A tryptophan, with its broad, flat ring system, sits next to last in the chain of the single-stranded DNA-binding protein from Corynebacterium, at the tip of a tail rich in glycine and proline. This protein is the target for a helical minibinder of 94 residues. All structures and binding outcomes here come from computer prediction, and none from a laboratory measurement.

Target sequence: MIDFEYRAGTLVSPPEIRFTPNTGTTCLTLRLGQSNSRYNDEAGRWERVKEHYFDVVVWPIRRGETTIDLPTIAEAVLEKGSRVVVRGRFETRKWVNKRGDDVYSTEFVADSVFVDALSLGEQAAGGDPGGASGQAGPAPQNSGDTPPWM

Starting binder: SELRRLFALPFEWFRRRYLEEGVPLTAEVFQRQMAYLQQFIVEQLKEFGPARRRRLLLIFHRFKGRMMLKIMRGAPREELAAEYAAFERRFLDN

Here is the predicted structure of the unmutated complex.
């Protein structure tokens, strides 16, 4: 819990959303790229030297009796080319492929996604991070109506 | 259509209650109402083929994201109503 990490990167593909079969719970996968560049004196321009990619997985976040659907929110904000910072932890998963081989993959399990302000200046209007209203007292007690069609 | 028959009442109830009658629609209320609606949608779509089920669930979840962003920004009620109407149309015409 206290060992969060932060990583910056750029989405190299559109966010991919998946659903669990029984509950329709969302899971969002991002593929982020990081690169270094070096100035090439002969060419007179910057050139890419090293590229690194990693997967980010986003799950809904529980907060008290409510669940924040962060995958759905993040999918609505992000697109290929978005520059982000993610907060979370790296985890290594083992799974078995169709041939029976053990495959290891490292993924970053994120609990927050921040859109880099630099990318906002390069993208079309819209998609701003939402600001919440100021807090106005004790924790919310009004959960809304129970629908009659339940 | 089949979708209209299954979903007209739940979709109409939310629209009337939260978008027409002026009951407050906070982010927390919206998320709870969408959890009820999601449960209903998942149950009704059990008999559908996997491709159609996935397409309809994607429409619903993308709507949730766009609507939540508008709610968090304090968008006016008519903008929320327009987003919901577009969702109803897109979902029910599949």
């Amino acid at each position: 819990m206290i060992d969060f990490e932060y990583r910056a990167g750029t989405l190299v593909s559109p966010p991919e959303i998946r659903f669990t079969p029984n509950t329709g719970t969302t899971c969002l996968t991002l593929r982020l790229g990081q690169s270094n560049s070096r100035y090439n004196d002969e060419a007179g321009r910057w050139e890419r030297v090293k590229e690194h990619y990693f997967d980010v997985v986003v799950w809904p976040i529980r907060r008290g009796e409510t669940t924040i659907d962060l995958p759905t929110i993040a999918e609505a904000v992000l697109e290929k080319g978005s520059r982000v910072v993610v907060r979370g932890r790296f985890e290594t998963r083992k799974w078995v492929n169709k041939r029976g081989d053990d495959v290891y993959s490292t993924e970053f399990v994120a609990d927050s996604v921040f859109v880099d302000a630099l990318s906002l200046g390069e993208q079309a209007a819209g998609g701003d991070p939402g600001g919440a209203s100021g807090q106005a007292g004790p924790a919310p007690q009004n959960s809304g109506d129970t629908p009659p069609w339940m | 259509s089949e979708l209209r028959r299954l979903f007209a009442l739940p979709f109409e109830w939310f629209r009337r209650r939260y978008l027409e009658e002026g009951v407050p629609l906070t982010a927390e209320v919206f998320q709870r109402q969408m959890a009820y609606l999601q449960q209903f949608i998942v149950e009704q779509l059990k008999e559908f083929g996997p491709a159609r089920r996935r397409r309809l669930l994607l429409i619903f979840h993308r709507f949730k994201g766009r609507m939540m962003l508008k709610i968090m920004r304090g968008a006016p009620r008519e903008e929320l109503a327009a987003e919901y109407a577009a969702f109803e149309r897109r979902f029910l015409d599949n």

Each variant makes one substitution in the incumbent, the best binder so far. At first this is the starting design, which the prediction cannot place reliably on the target.

Problem: R62M trades a positive charge in the binder's third helix for a flexible, nonpolar side chain. R62 has no known partner, since the pose is unsettled. How does the variant fare?

Solution: The substitution is predicted to impair binding and is dropped. M62 has no dependable placement either, so any reason is tentative, but the charge may be useful here.

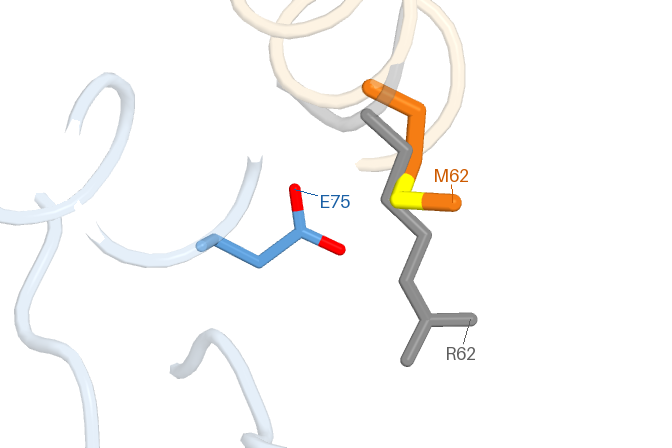
R62M is shown with target E75, with the old side chain in gray, the new one in orange and target residues in blue. Only one of the repeated predictions is pictured each time, with dashes for its possible hydrogen bonds; some don't hold up in repeat predictions, and the text doesn't count them.

Problem: L69Q puts a polar amide farther along the third helix, replacing a leucine with no established contacts. What follows?

Solution: Predicted binding is impaired, and leucine stays. The pose remains uncertain. Glutamine is costlier to bury than leucine, which could matter if this position needs to be shielded from water.

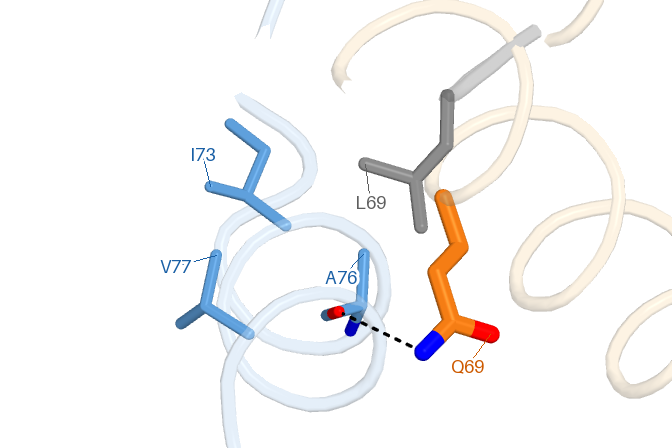
L69Q is shown with target I73, A76 and V77.

Problem: In the second helix, L37 has no assignable target contact. What does the larger, aromatic side chain of L37F do?

Solution: It leaves predicted binding about the same and is not kept. The binder still lacks a clear position, so little can be said about the ring's fit.

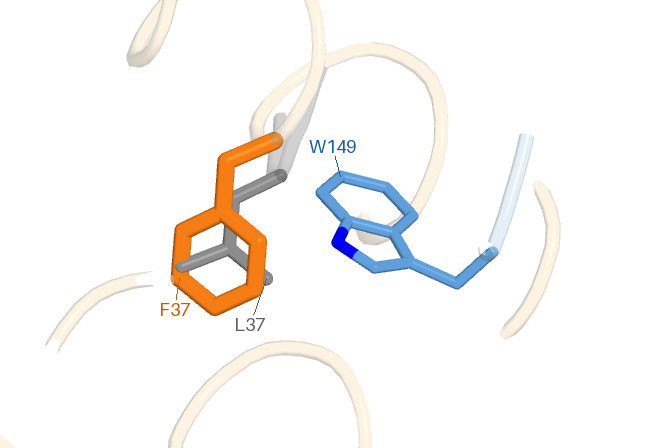
L37F is shown with target W149.

Problem: Y36W enlarges the neighboring aromatic residue, whose partners are also unknown. Does the size of the ring matter?

Solution: Predicted binding hardly moves, and the incumbent stands. W36 does lie against D145, T146, P147 and M150 in the target's tail. Aromatic rings pair well with proline and methionine, but these contacts bring no evident advantage.

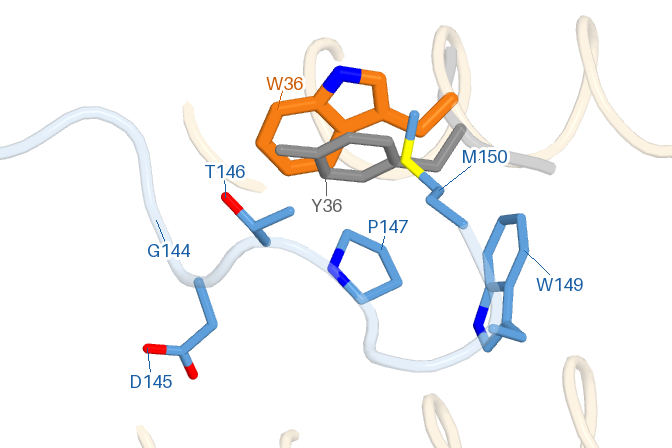
Y36W is shown with target G144, D145, T146, P147, W149 and M150.

Problem: Y18E replaces a first-helix tyrosine, as yet without a defined partner, with an acid. What is the effect?

Solution: No real change in binding is predicted, so tyrosine remains. E18 makes no consistent contact with the target, which may be why its charge counts for little.

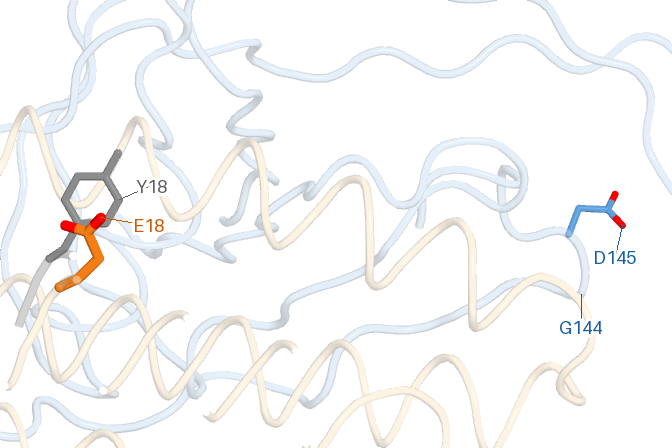
Y18E is shown with target G144 and D145.

Problem: Y18T puts a short, branched side chain with a hydroxyl in place of the same unplaced tyrosine. How does this compare with the incumbent?

Solution: The two are about level in predicted binding, and the variant is set aside. Like glutamate, threonine finds no lasting hold on the target.

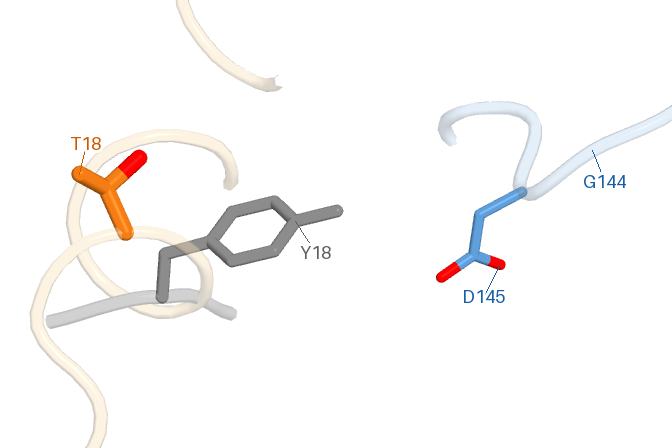
Y18T is shown with target G144 and D145.

Problem: Y36F removes only the hydroxyl from Y36, a second-helix residue with no settled contacts. What happens?

Solution: Binding is predicted to be essentially unchanged, and Y36 stays. The pose is still unresolved. In this background, the choice among these three aromatic side chains seems unimportant.

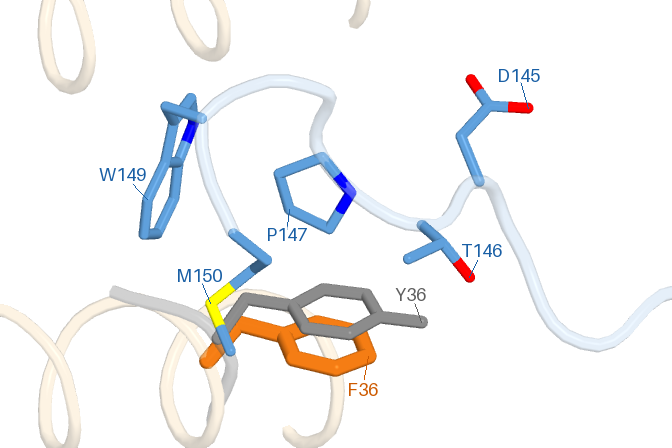
Y36F is shown with target D145, T146, P147, W149 and M150.

Problem: R73K exchanges one positive side chain for another in the third helix, where R73 has no reliable target contact. Does the kind of base matter?

Solution: The prediction shows no appreciable difference in binding, and arginine is retained. Keeping the charge makes this a mild change, and no clear pose emerges to say more.

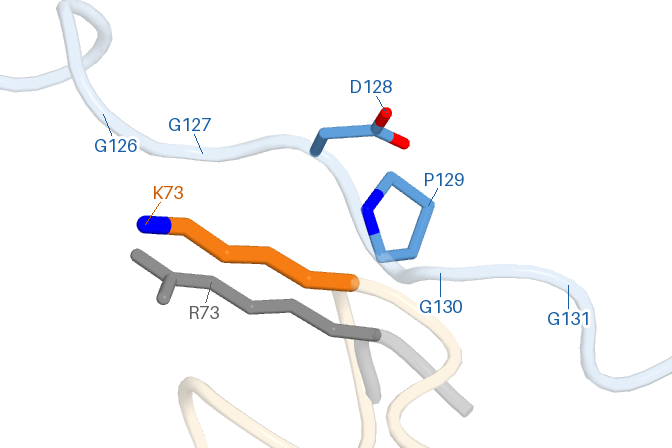
R73K is shown with the target stretch G126, G127, D128, P129, G130 and G131.

Problem: R54 belongs to a run of arginines early in the third helix and has no defined partner. What comes of making it hydrophobic with R54L?

Solution: Leucine is predicted to impair binding and is discarded. The complex stays uncertain. Perhaps this position is partly exposed to water and prefers a polar group.

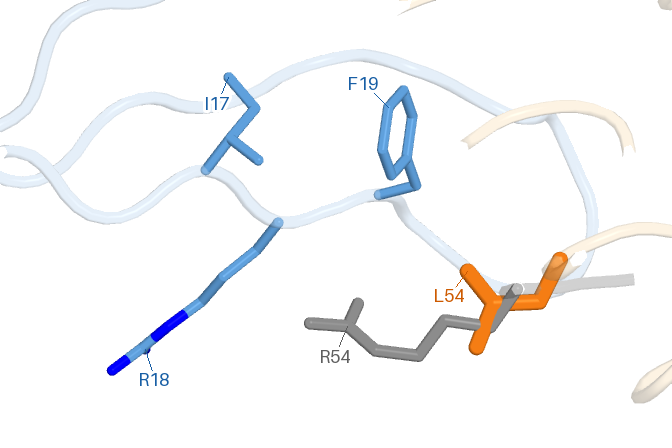
R54L is shown with target I17, R18 and F19.

Problem: R54E reverses the charge of that same arginine, whose contacts remain unknown. What is the result?

Solution: Predicted binding holds roughly steady, as does the incumbent. E54 only grazes target F19. The positive charge appears dispensable here.

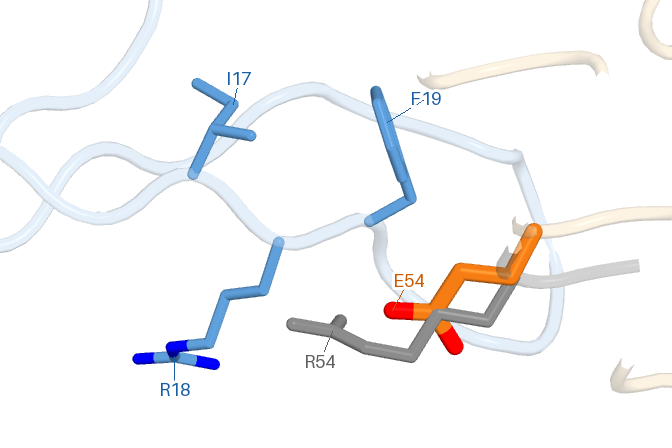
R54E is shown with target I17, R18 and F19.

Problem: R62L installs a branched, helix-friendly hydrocarbon in place of the unplaced R62. How does it do?

Solution: The variant is rejected, since it is predicted to impair binding. It yields no trustworthy pose. Leucine and methionine differ in shape but both remove the charge, a plausible common cause.

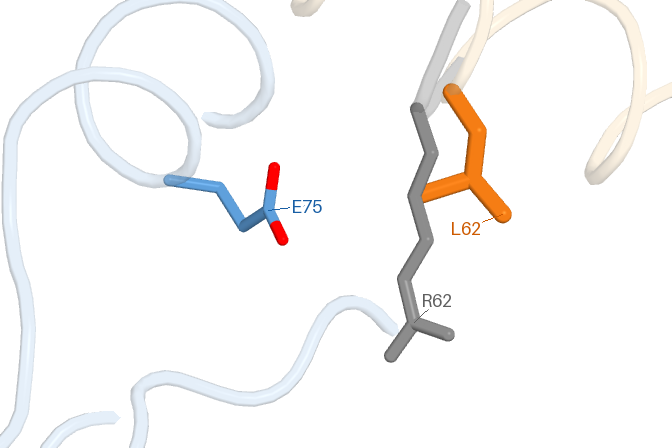
R62L is shown with target E75.

Problem: R53K shortens another member of the third helix's arginine run, also without established contacts, and preserves its charge. What changes?

Solution: Very little changes in predicted binding, and R53 stays. K53 donates a hydrogen bond to the backbone of target P21, apparently too little to make a difference.

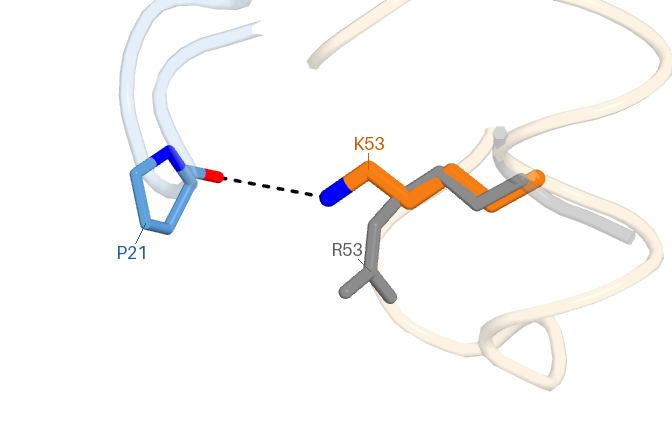
R53K is shown with target P21.

Problem: R54Q offers a neutral but polar replacement for R54, which still has no assigned partner. Where does it land?

Solution: It comes out about even in predicted binding and is not adopted. Although the pose is undetermined, the result fits the idea that polarity matters more here than positive charge.

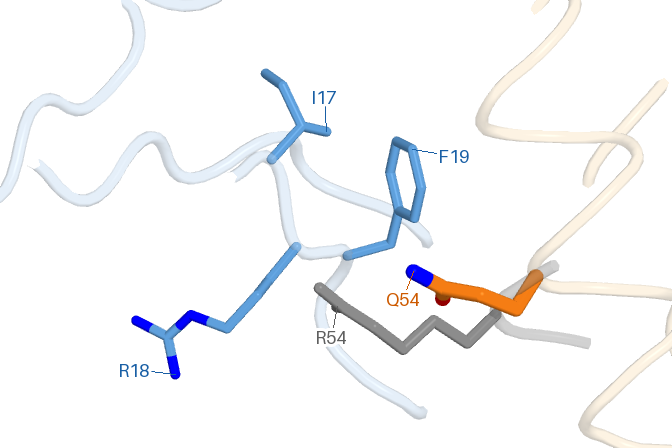
R54Q is shown with target I17, R18 and F19.

Problem: R62T tries a small, polar side chain in place of R62, its contacts still undefined. What does the prediction say?

Solution: Threonine is predicted to impair binding, so arginine remains. Again there is no firm pose. Polar and nonpolar replacements alike fall short, suggesting that arginine's charge or reach matters.

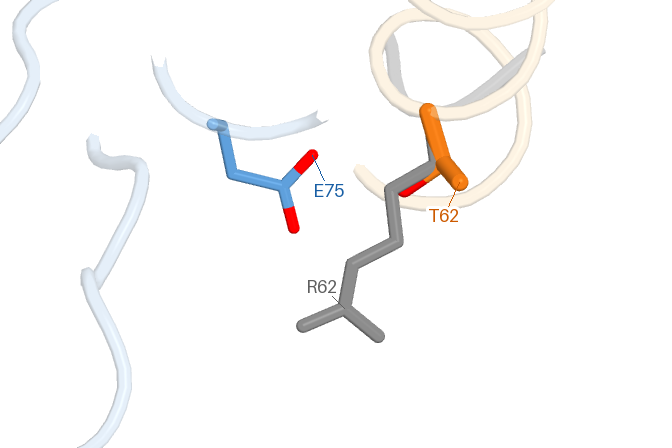
R62T is shown with target E75.

Problem: H61V replaces a polar ring in the middle of the third helix with a compact hydrophobic side chain. H61 has no dependable contacts. What is the outcome?

Solution: The substitution is predicted to improve binding greatly, and this variant becomes the incumbent. V61 nestles against target I17, F19 and T26, which lie in strands, and T72, which lies in a helix. Together they offer a largely nonpolar surface. Valine probably fits it without burying histidine's polar nitrogens, helping the binder settle into place.

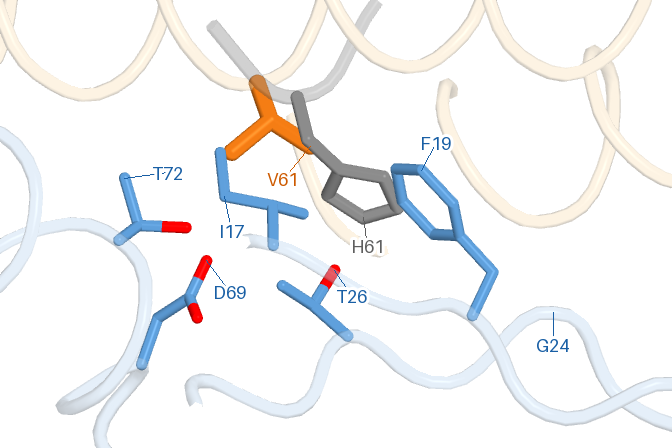
H61V is shown with target I17, F19, G24, T26, D69 and T72.

Problem: In the incumbent carrying V61, R54 donates a hydrogen bond to the backbone of target I17. What happens when R54D puts a short acid there?

Solution: Aspartate is predicted to improve binding, and the new incumbent carries both H61V and R54D. D54 rests against target F19. Binder R53 gains hydrogen bonds to the backbone of target T20 and P21, while binder L58 loses its contact with F19. The shorter side chain may let this end of the helix reseat, outweighing the lost bond to I17. Glutamate made no such difference, but it was tried before V61, so length and background cannot be separated.

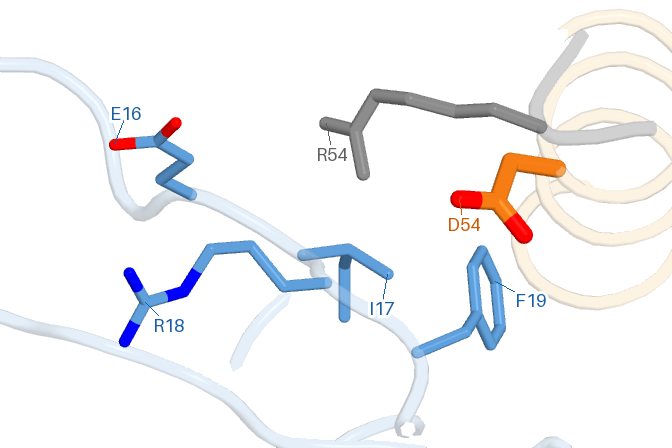
R54D is shown with target E16, I17, R18 and F19.

Problem: R32, in the second helix, leans against S143 in the target's tail. What does the shorter ring of R32H do?

Solution: Predicted binding is much the same, and the substitution is not carried forward. H32 keeps the contact and adds a hydrogen bond to S143. Such a bond to a probably mobile tail may do little more than replace one to water.

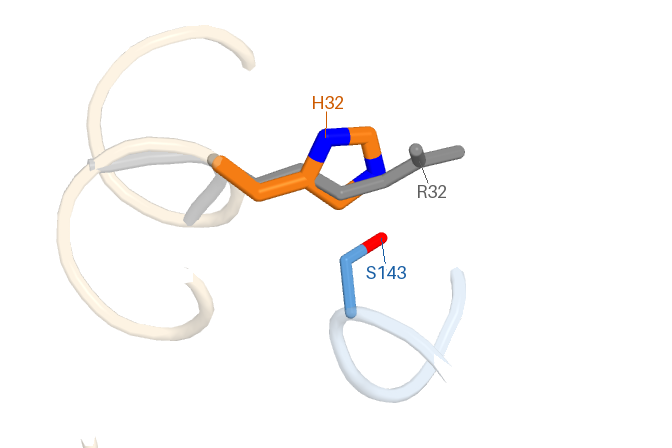
R32H is shown with target S143.

The best design overall carries H61V and R54D. It is predicted to bind far better than the start, with a confidently modelled interface.

Final binder: SELRRLFALPFEWFRRRYLEEGVPLTAEVFQRQMAYLQQFIVEQLKEFGPARRDRLLLIFVRFKGRMMLKIMRGAPREELAAEYAAFERRFLDN

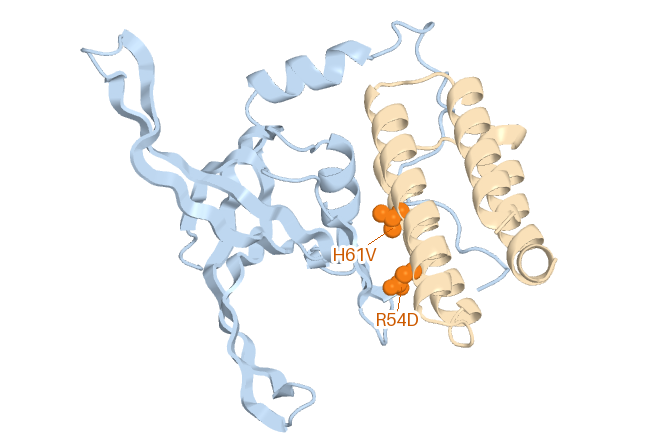
The whole final complex is shown with the target in pale blue, the binder in pale orange and the side chains that differ from the start as orange spheres.

The predictions favor, above all, a compact hydrophobic side chain at binder position 61, set against target I17, F19, T26 and T72. Binder L57 and L58 extend that patch over F19 and I17 respectively. At its edge, they favor aspartate at position 54, with binder R53 reaching the backbone of target T20 and P21.

The final model also suggests reasons for the earlier losses. Binder R62 forms a salt bridge with target E75, which methionine, leucine and threonine cannot supply, and binder K64 pairs similarly with target D69. Binder L69 covers target A76 and V77, a nonpolar surface likely to suit leucine better than glutamine.

The first two helices hold the target's tail. Binder P10, W13, L37 and F40 surround target W149, binder Y36 meets target P147 and M150, and binder Y18 and Q33 hydrogen bond to the backbone of target D145. Substitutions at binder positions 18, 36 and 37 made little difference, but all were tried before the pose settled, so their tolerance in the final design is unknown.

For this target, then, the predictions favor valine at binder position 61, a short acid at 54, arginine at 62 and a hydrophobic residue at 69. They argue against histidine at 61, leucine at 54, an uncharged residue at 62 and glutamine at 69.